Engineer: Our target, a DUF2584 domain-containing protein from Bacillaceae, presents hydrophobic strand residues among charged and polar neighbors. An antibody Fv has to cover that greasy surface without leaving buried polar groups unpaired.

Target: MTMPLTMEWTITTEGKEKRVQEKENTFTLTLQGYQVFPLEQELHVYRYSQDEHVGKAQVKELHWAKGKTTITYQLISLYSVN

Starting Fv: VH: QVQLQESGPGLVKPSETLSLTCTVSGFSVSKDDWHWVRQAPGKGLEWLGVIHDNGKTNYNTPFTSRLTISVDTSKNQFSLKLSSVTAADTAVYYCARIRYLYFDHWGQGTLVTVSS VL: EIVLTQSPDFQSVTPKEKVTITCRASQSVEYDLHWYQQKPDQSPKLLIKHASKLESGIPSRFSGSGSGTDFTLTINSLEAEDAATYYCQQHDLKAVTFGQGTKLEIK

Modelled complex:
């Protein structure tokens, strides 16, 4: 493969996630490049860095097009912010 | 088959510390978020707090000065300590797990009475 | 903190009738509102998740609806074993909160 895919074990949103209406805590996030996420695995979700831990999610759907990766994920848990 | 079981003394004297343990079976205590909920006799459910799989805690505002939740991974348990108790702390105490933002498992509950 | 307010606090109900319980949130929780049944001396039991999804093993006479701030739990054709207290619950970034409860008794 002339453009190898990278395996990602975390989700970093940078505030760019969009809620999918009428779905159980489900969001979409579009990322640059072709990235691979484990499906149905529990992944840590961060906003910008590991110090901004949002919670855990499972990736339900993965789309690649035009040099971008769009994931659909469901939140399993939320870490508290005080 | 995740199962939760509360244990601890059923009677605590005023001003002392209420201490309970929840034993988790069928799942690792280190991999999820674990909650305590209580219910005073004849009253509604009151969320006390959570310990997350990263060790961070969040306590309901009225309890922030008195409540400690901790984990013992070697025994697959998590615990509650509530200091300086009064009769108002008499309640059934539940341990519970949240997934997908709802409680999917509850312990059976244990009554703790605060009395001289 | 999101406050959940249930209505009514108490209802004496006739078997075979339809019962409606409401839960109002002080801020939108979108679809993340869950319903529990609690019988005397028992742990709460999950009935409805995410506003309208029936939990496995729960009778089809139970249903949920709503989104945003206004939610309804409905029991079609009430049965005697449905006498219990019902709670709504949400979980946001700050806290988990419950409604104050709705107690149903059989006439």
């Amino acid at each position: 493969m002339t453009m190898p895919l990278t395996m990602e074990w975390t989700i970093t949103t940078e505030g760019k996630e969009k809620r999918v209406q009428e779905k159980e805590n489900t969001f979409t996030l579009t990322l640059q490049g072709y990235q691979v996420f484990p499906l149905e695995q529990e992944l840590h979700v961060y906003r910008y860095s590991q110090d901004e831990h949002v919670g855990k999610a499972q990736v339900k759907e993965l789309h690649w097009a035009k040099g971008k990766t769009t994931i659909t994920y469901q939140l399993i848990s939320l870490y508290s912010v005080n | 088959q995740v199962q939760l079981q509360e244990s601890g003394p059923g009677l605590v004297k005023p001003s002392e510390t209420l201490s309970l343990t929840c034993t988790v079976s069928g799942f690792s205590v280190s991999k999820d978020d674990w909650h305590w909920v209580r219910q005073a006799p004849g009253k509604g459910l009151e969320w006390l707090g959570v310990i997350h799989d990263n060790g961070k805690t969040n306590y309901n505002t009225p309890f922030t000065s008195r409540l400690t939740i901790s984990v013992d991974t070697s025994k697959n348990q998590f615990s509650l300590k509530l200091s300086s108790v009064t009769a108002a702390d008499t309640a059934v105490y539940y341990c519970a797990r949240i997934r997908y933002l709802y409680f999917d498992h509850w312990g059976q509950g244990t009554l703790v009475t605060v009395s001289s | 903190e999101i406050v959940l307010t249930q209505s009514p606090d108490f209802q004496s109900v006739t078997p075979k009738e339809k019962v409606t319980i409401t839960c109002r949130a002080s801020q939108s929780v979108e679809y993340d509102l869950h319903w529990y049944q609690q019988k005397p001396d028992q742990s709460p039991k999950l009935l409805i998740k995410h506003a309208s999804k029936l939990e496995s093993g729960i009778p089809s006479r139970f249903s949920g609806s709503g989104s945003g701030t206004d939610f309804t739990l409905t029991i079609n054709s009430l049965e005697a074993e449905d006498a219990a207290t019902y709670y709504c619950q949400q979980h946001d970034l700050k806290a988990v909160t419950f409604g104050q409860g709705t107690k149903l008794e059989i006439k």

Analyst: Every structure and binding change here is a computer prediction, with nothing measured. Numbering is sequential along each chain. Binder residues carry VH or VL, and the rest are the target's.

Engineer: The first trial is VH D53->S. The aspartate forms a salt bridge with K56, and hydrogen-bonds to and rests against Y79. Where does the variant land relative to the start?

Analyst: On par in the prediction, so the change is not kept. Serine retains only the Y79 hydrogen bond, suggesting that this salt bridge is dispensable.

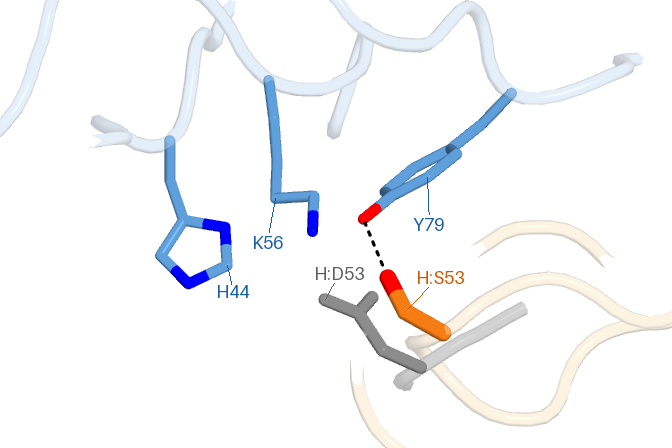
VH D53->S, with the old side chain gray, the new one orange, and target H44, K56 and Y79 blue. Each close-up shows one of several predicted models, with close polar atoms joined by dashes; the text counts only contacts that most of the models share.

Engineer: VL D32->Y replaces the salt-bridge partner of R19. Does it strengthen the hold?

Analyst: No, predicted binding weakens. No reliable pose emerges, but losing the charge pair is a plausible cause.

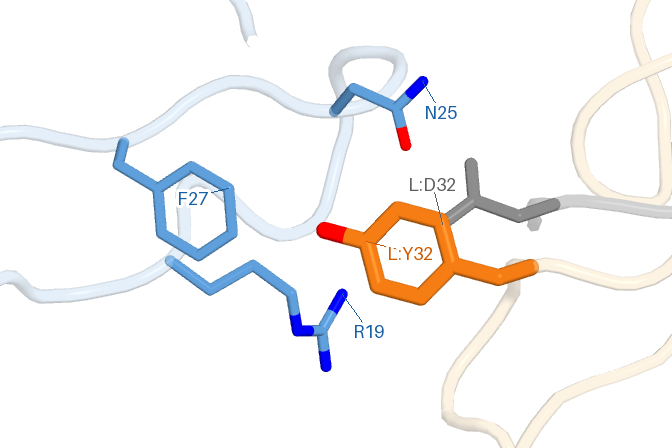
VL D32->Y with target R19, N25 and F27.

Engineer: In VH D33->H + VL L33->V, the aspartate grazes S77, L78 and Y79, while the leucine has no stable target contact. Is this a downgrade?

Analyst: Yes, a predicted downgrade. The geometry is uncertain, and neither change can be blamed alone.

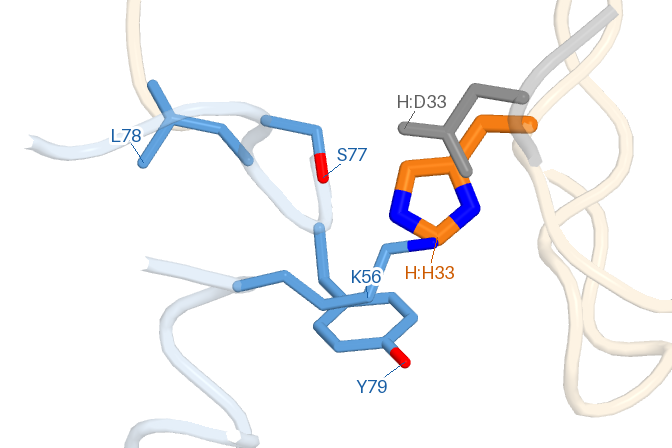
VH D33->H with target K56, S77, L78 and Y79.

Engineer: Rate VH R99->M + VL D92->S. The arginine pairs with E42 and lies against I76, and the aspartate brushes L78.

Analyst: It hurts predicted binding. Methionine cannot form the E42 salt bridge, a possible reason, though there is no dependable structure to check.

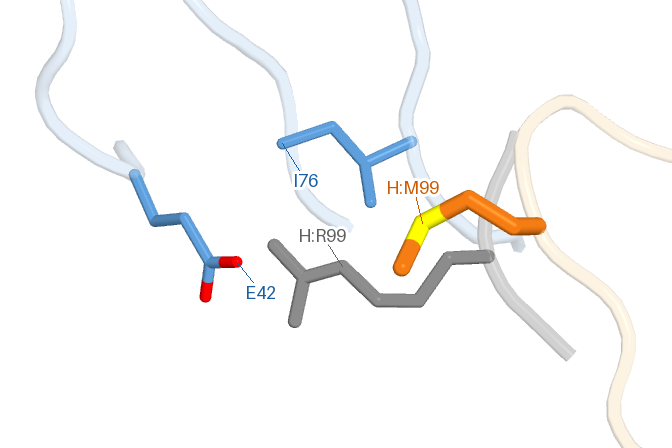
VH R99->M with target E42 and I76.

Engineer: VH R99->P + VL K53->N replaces that same arginine and a lysine resting on E24. Should it bind worse?

Analyst: Yes, it is expected to bind far worse. Its placement is unresolved. Proline removes the charge and may distort CDR-H3, but the lysine change could also contribute.

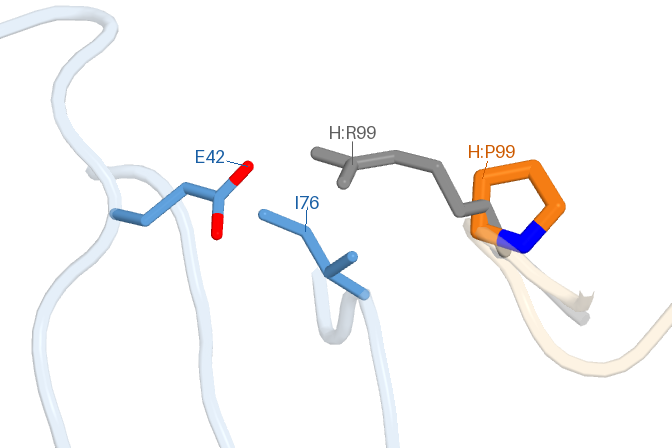
VH R99->P, overlaid on the earlier design's pose, with target E42 and I76.

Engineer: In VH L101->F + VL D92->I, the leucine contacts N25 and L78, and the aspartate skims L78. Where does this land?

Analyst: Level with the start, as modelled. Phenylalanine adds L75, I76 and S77, while isoleucine still only skims L78. Elsewhere, VL K53 gains a salt bridge to E24, but VL D32 loses its bridge to R19 and VL L93 loses its L78 and V81 contacts. Gains and losses may cancel.

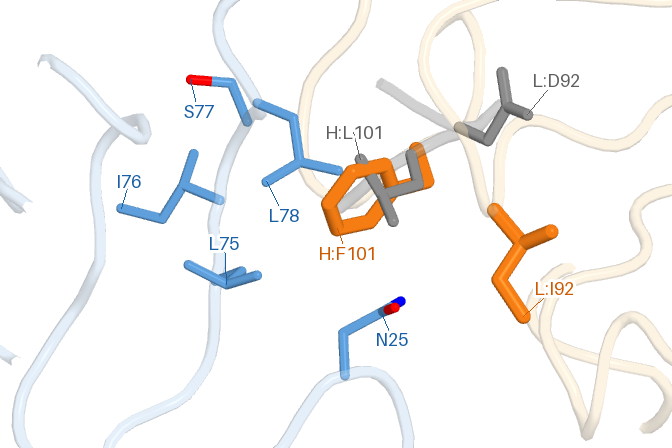
VH L101->F + VL D92->I with target N25, L75, I76, S77 and L78.

Engineer: Does VH V50->Q + VH H52->M tighten binding? The valine just reaches S80. The histidine sits against Y79 and hydrogen-bonds to the side chain and backbone of S80.

Analyst: No, computed binding is far weaker, with no trustworthy pose. Methionine probably cannot replace those hydrogen bonds, and glutamine may fit poorly where valine sits.

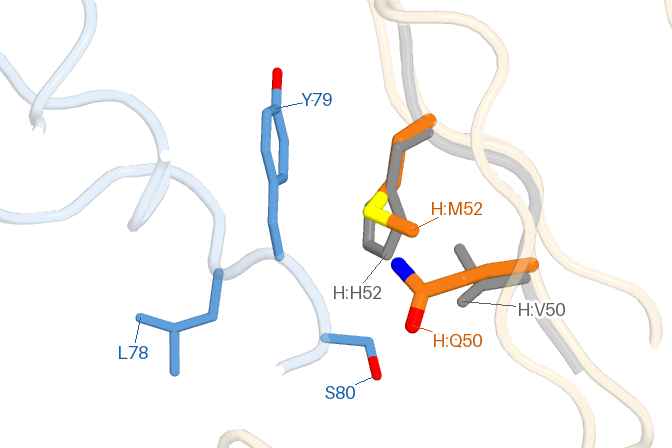
VH V50->Q + VH H52->M with target L78, Y79 and S80.

Engineer: VH D32->G + VL A51->N changes two residues without persistent target contacts. Should we consider it a downgrade?

Analyst: No, the prediction is essentially a lateral move. Neither replacement engages the target, which may be why.

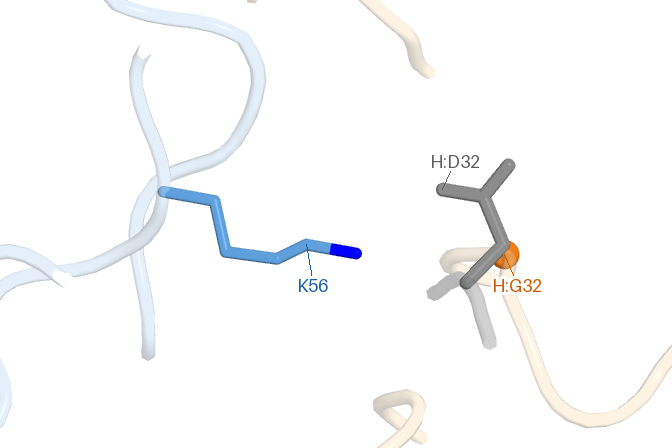
VH D32->G with target K56.

Engineer: VH R99->N + VL H91->M replaces the arginine contacting E42 and I76, and a histidine grazing L78. Does it help, hurt or do neither?

Analyst: It hurts modelled binding. The pose is unclear, though losing the E42 salt bridge is again a suspect.

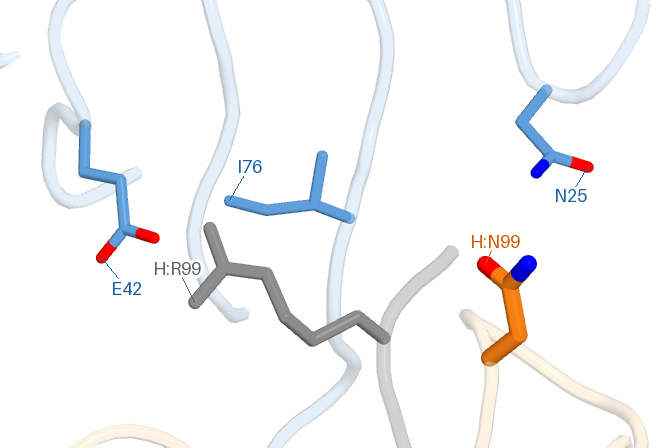
VH R99->N with target N25, E42 and I76.

Engineer: VH H52->Y + VL K94->R swaps the histidine on Y79 and S80, and a lysine brushing V81. Should we expect worse binding?

Analyst: No, predicted binding is about the same, so the start remains the best design so far. Tyrosine keeps the Y79 packing and the S80 backbone bond, suggesting that another polar ring can serve. Arginine makes no lasting contact. VH D33 gains a hydrogen bond to S77, while VH N58 loses one to S80.

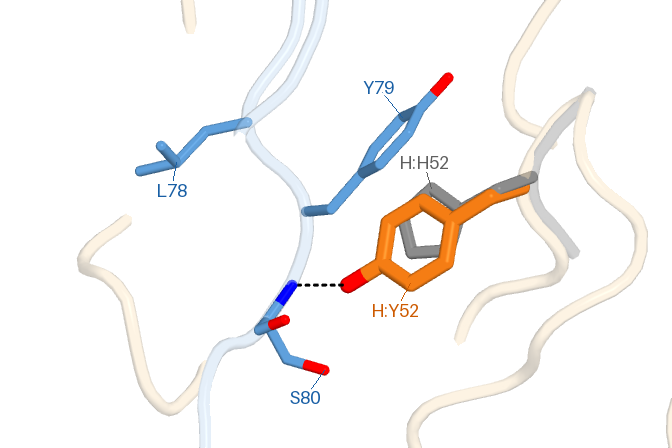
VH H52->Y with target L78, Y79 and S80.

Engineer: In VH D33->H + VL A51->D, the original aspartate lightly touches S77, L78 and Y79, and the alanine has no regular contact. Where does this land?

Analyst: Far above the start in predicted binding, and both changes carry forward. Histidine hydrogen-bonds to S77 and packs against S77 and Y79, while VL D51 does not engage the target. VH N58 gains contacts with V81 and N82, although hydrogen bonds from VH K31 to K56 and VH H52 to the S80 side chain disappear. The ring may fill this spot better, but it also appears in the losing pair with VL L33->V, so the accompanying change matters.

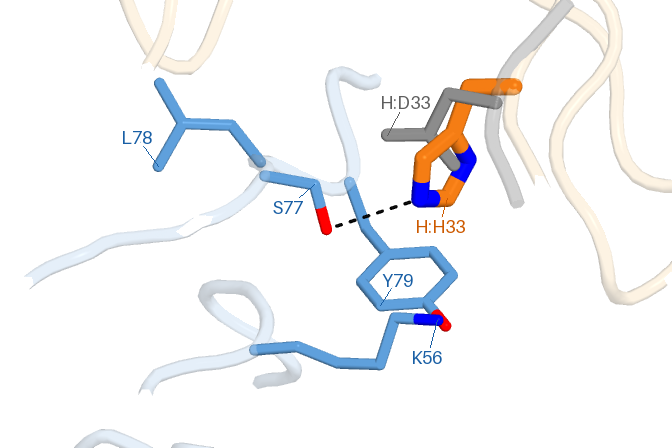
VH D33->H with target K56, S77, L78 and Y79.

Engineer: Does VH Y102->K + VL K94->R strengthen this design's hold? The tyrosine has no stable contact, and the original lysine skims S80 and V81.

Analyst: No, computed binding gets weaker. VH K102 gains a salt bridge to E24, VL K53 loses its packing there, and the arginine stays peripheral. The contacts do not clearly explain the drop.

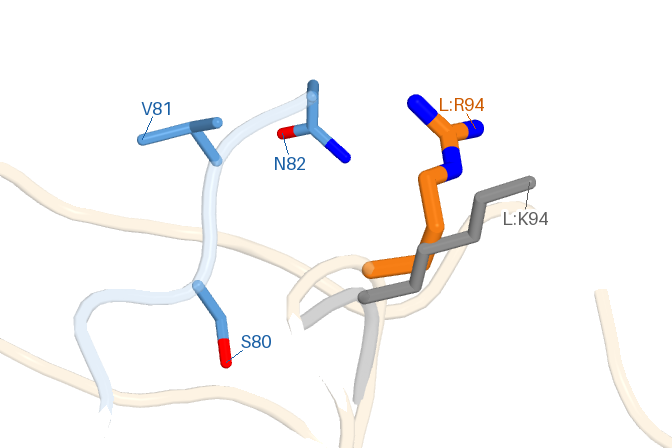
VL K94->R with target S80, V81 and N82.

Engineer: VH R99->V changes only the arginine paired with E42. Is it a downgrade from the best design so far?

Analyst: Yes, a large predicted downgrade. Valine loses the salt bridge and merely grazes I76. This isolates the position and, in line with the earlier replacements, suggests that it needs a long, positive side chain.

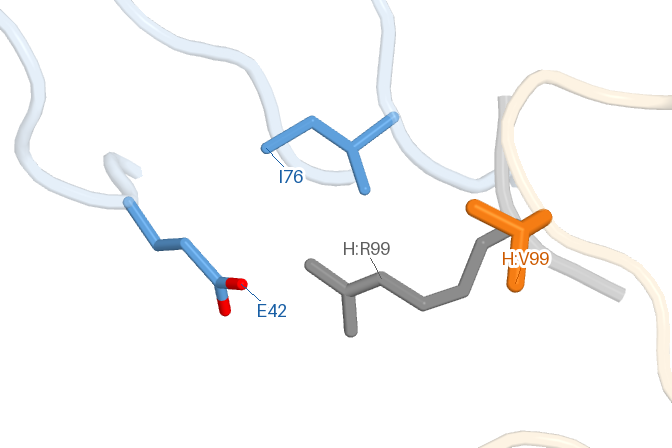
VH R99->V with target E42 and I76.

Engineer: Rate VH Y100->R. The tyrosine lies against Q74 and I76, with a backbone-to-backbone hydrogen bond to I76.

Analyst: It hurts predicted binding badly. Arginine keeps both I76 contacts and hydrogen-bonds to Q58 and Q74, but brings its charge close to K60. Repulsion and lost aromatic packing probably outweigh the new bonds.

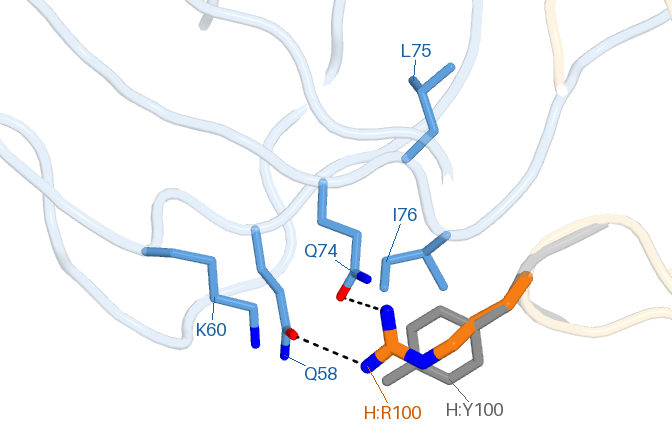
VH Y100->R with target Q58, K60, Q74, L75 and I76.

Engineer: In VH Y59->W + VL D32->E, the tyrosine just reaches N82. The aspartate pairs with R19, and now also packs against N25 and hydrogen-bonds to its side chain and backbone. Should this bind worse?

Analyst: Yes, far worse by prediction. Tryptophan's backbone bonds to N82. Glutamate still touches R19 and N25, but loses the salt bridge and the N25 side-chain bond. Its extra carbon may misplace the charge, though the two changes cannot be separated.

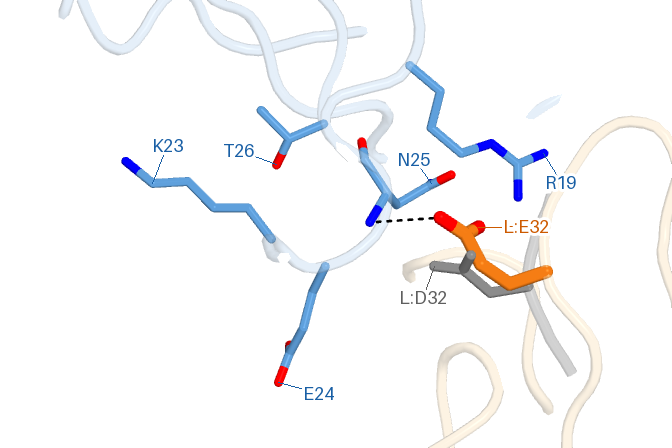
VL D32->E with target R19, K23, E24, N25 and T26.

Engineer: VH H33->E + VL D92->S replaces the histidine on S77 and Y79, and an aspartate brushing L78 and S80. Where does it land?

Analyst: On par with the best design so far, as computed, and it is not kept. Glutamate retains only the S77 packing, and serine grazes L78. Covering S77 may therefore matter more than having a ring.

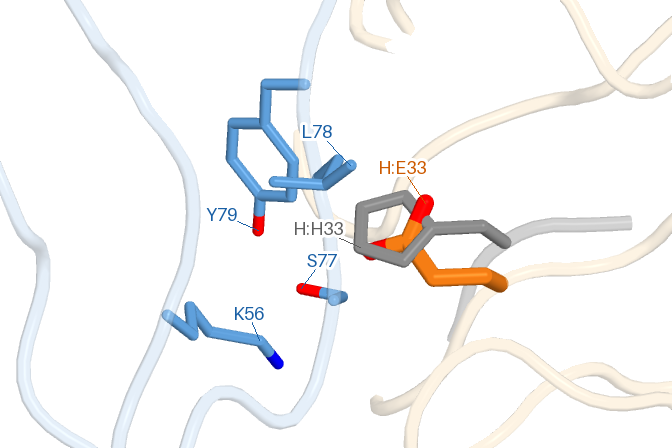
VH H33->E with target K56, S77, L78 and Y79.

Engineer: VL H91->Q replaces a histidine that now rests against L78. Does it strengthen the hold?

Analyst: Yes, predicted binding strengthens, and the change carries forward. Glutamine rests against L78 too, so the contacts leave the gain unexplained.

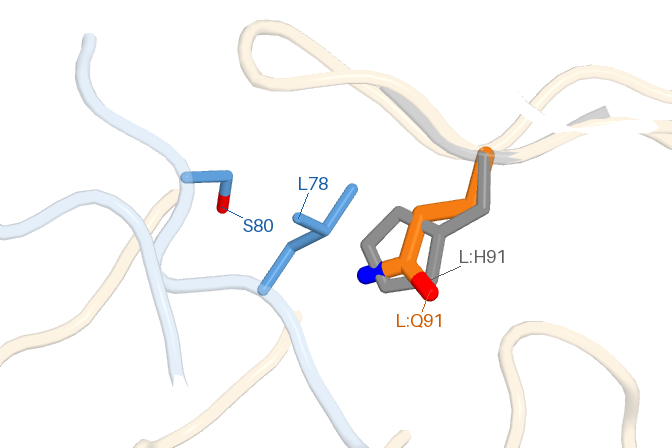
VL H91->Q with target L78 and S80.

Engineer: VL V29->I enlarges a residue with no consistent target contact. Is that a downgrade?

Analyst: No, it is predicted to be a lateral move, and valine stays. Isoleucine also makes no stable contact, and neighboring VL Y31 and VL D32 rearrange their N25 contacts, apparently to little net effect.

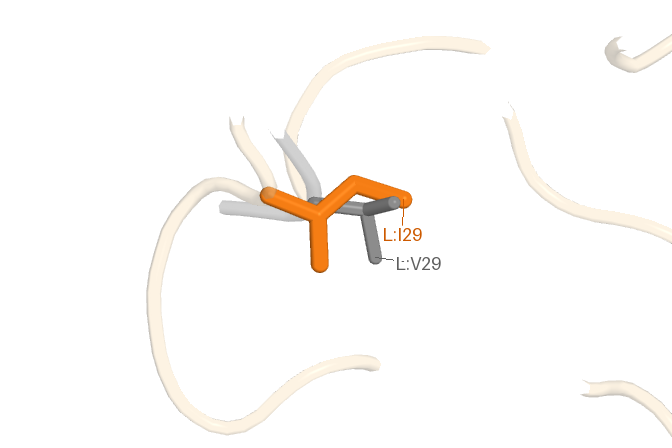
VL V29->I, with no target residue close enough to draw.

Engineer: Which design is best overall?

Analyst: The one carrying VH D33->H + VL A51->D + VL H91->Q. It has a confidently modelled interface and is predicted to bind far better than the start.

Final Fv: VH: QVQLQESGPGLVKPSETLSLTCTVSGFSVSKDHWHWVRQAPGKGLEWLGVIHDNGKTNYNTPFTSRLTISVDTSKNQFSLKLSSVTAADTAVYYCARIRYLYFDHWGQGTLVTVSS VL: EIVLTQSPDFQSVTPKEKVTITCRASQSVEYDLHWYQQKPDQSPKLLIKHDSKLESGIPSRFSGSGSGTDFTLTINSLEAEDAATYYCQQQDLKAVTFGQGTKLEIK

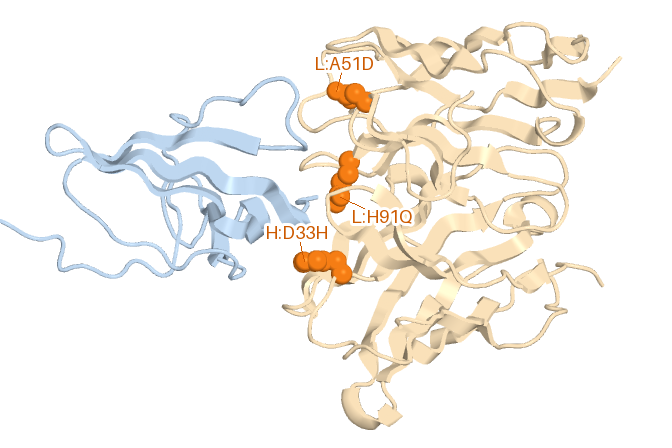
The final complex, with the target pale blue, the binder pale orange, and side chains that differ from the start as orange spheres.

Engineer: What does this target want from a binder?

Analyst: The predictions favor close cover from Q74 to N82, flanked by well-placed charges. Single changes support arginine at VH 99 for E42, aspartate at VL 32 for R19 and N25, tyrosine at VH 100 over Q74 and I76, and glutamine at VL 91 against L78. VH L101, VL Y31 and VL L93 add hydrophobic cover around L78.

Paired changes suggest, less firmly, a hydrogen-bonding ring at VH 52 for Y79 and S80, and histidine or glutamate at VH 33 against S77, alongside VL D51. VH 53 tolerates losing its charge.

The predictions argue against uncharged replacements at VH 99, a positive charge at VH 100 near K60, and larger side chains at VL 32. They also show that added contacts need not help when existing ones are displaced.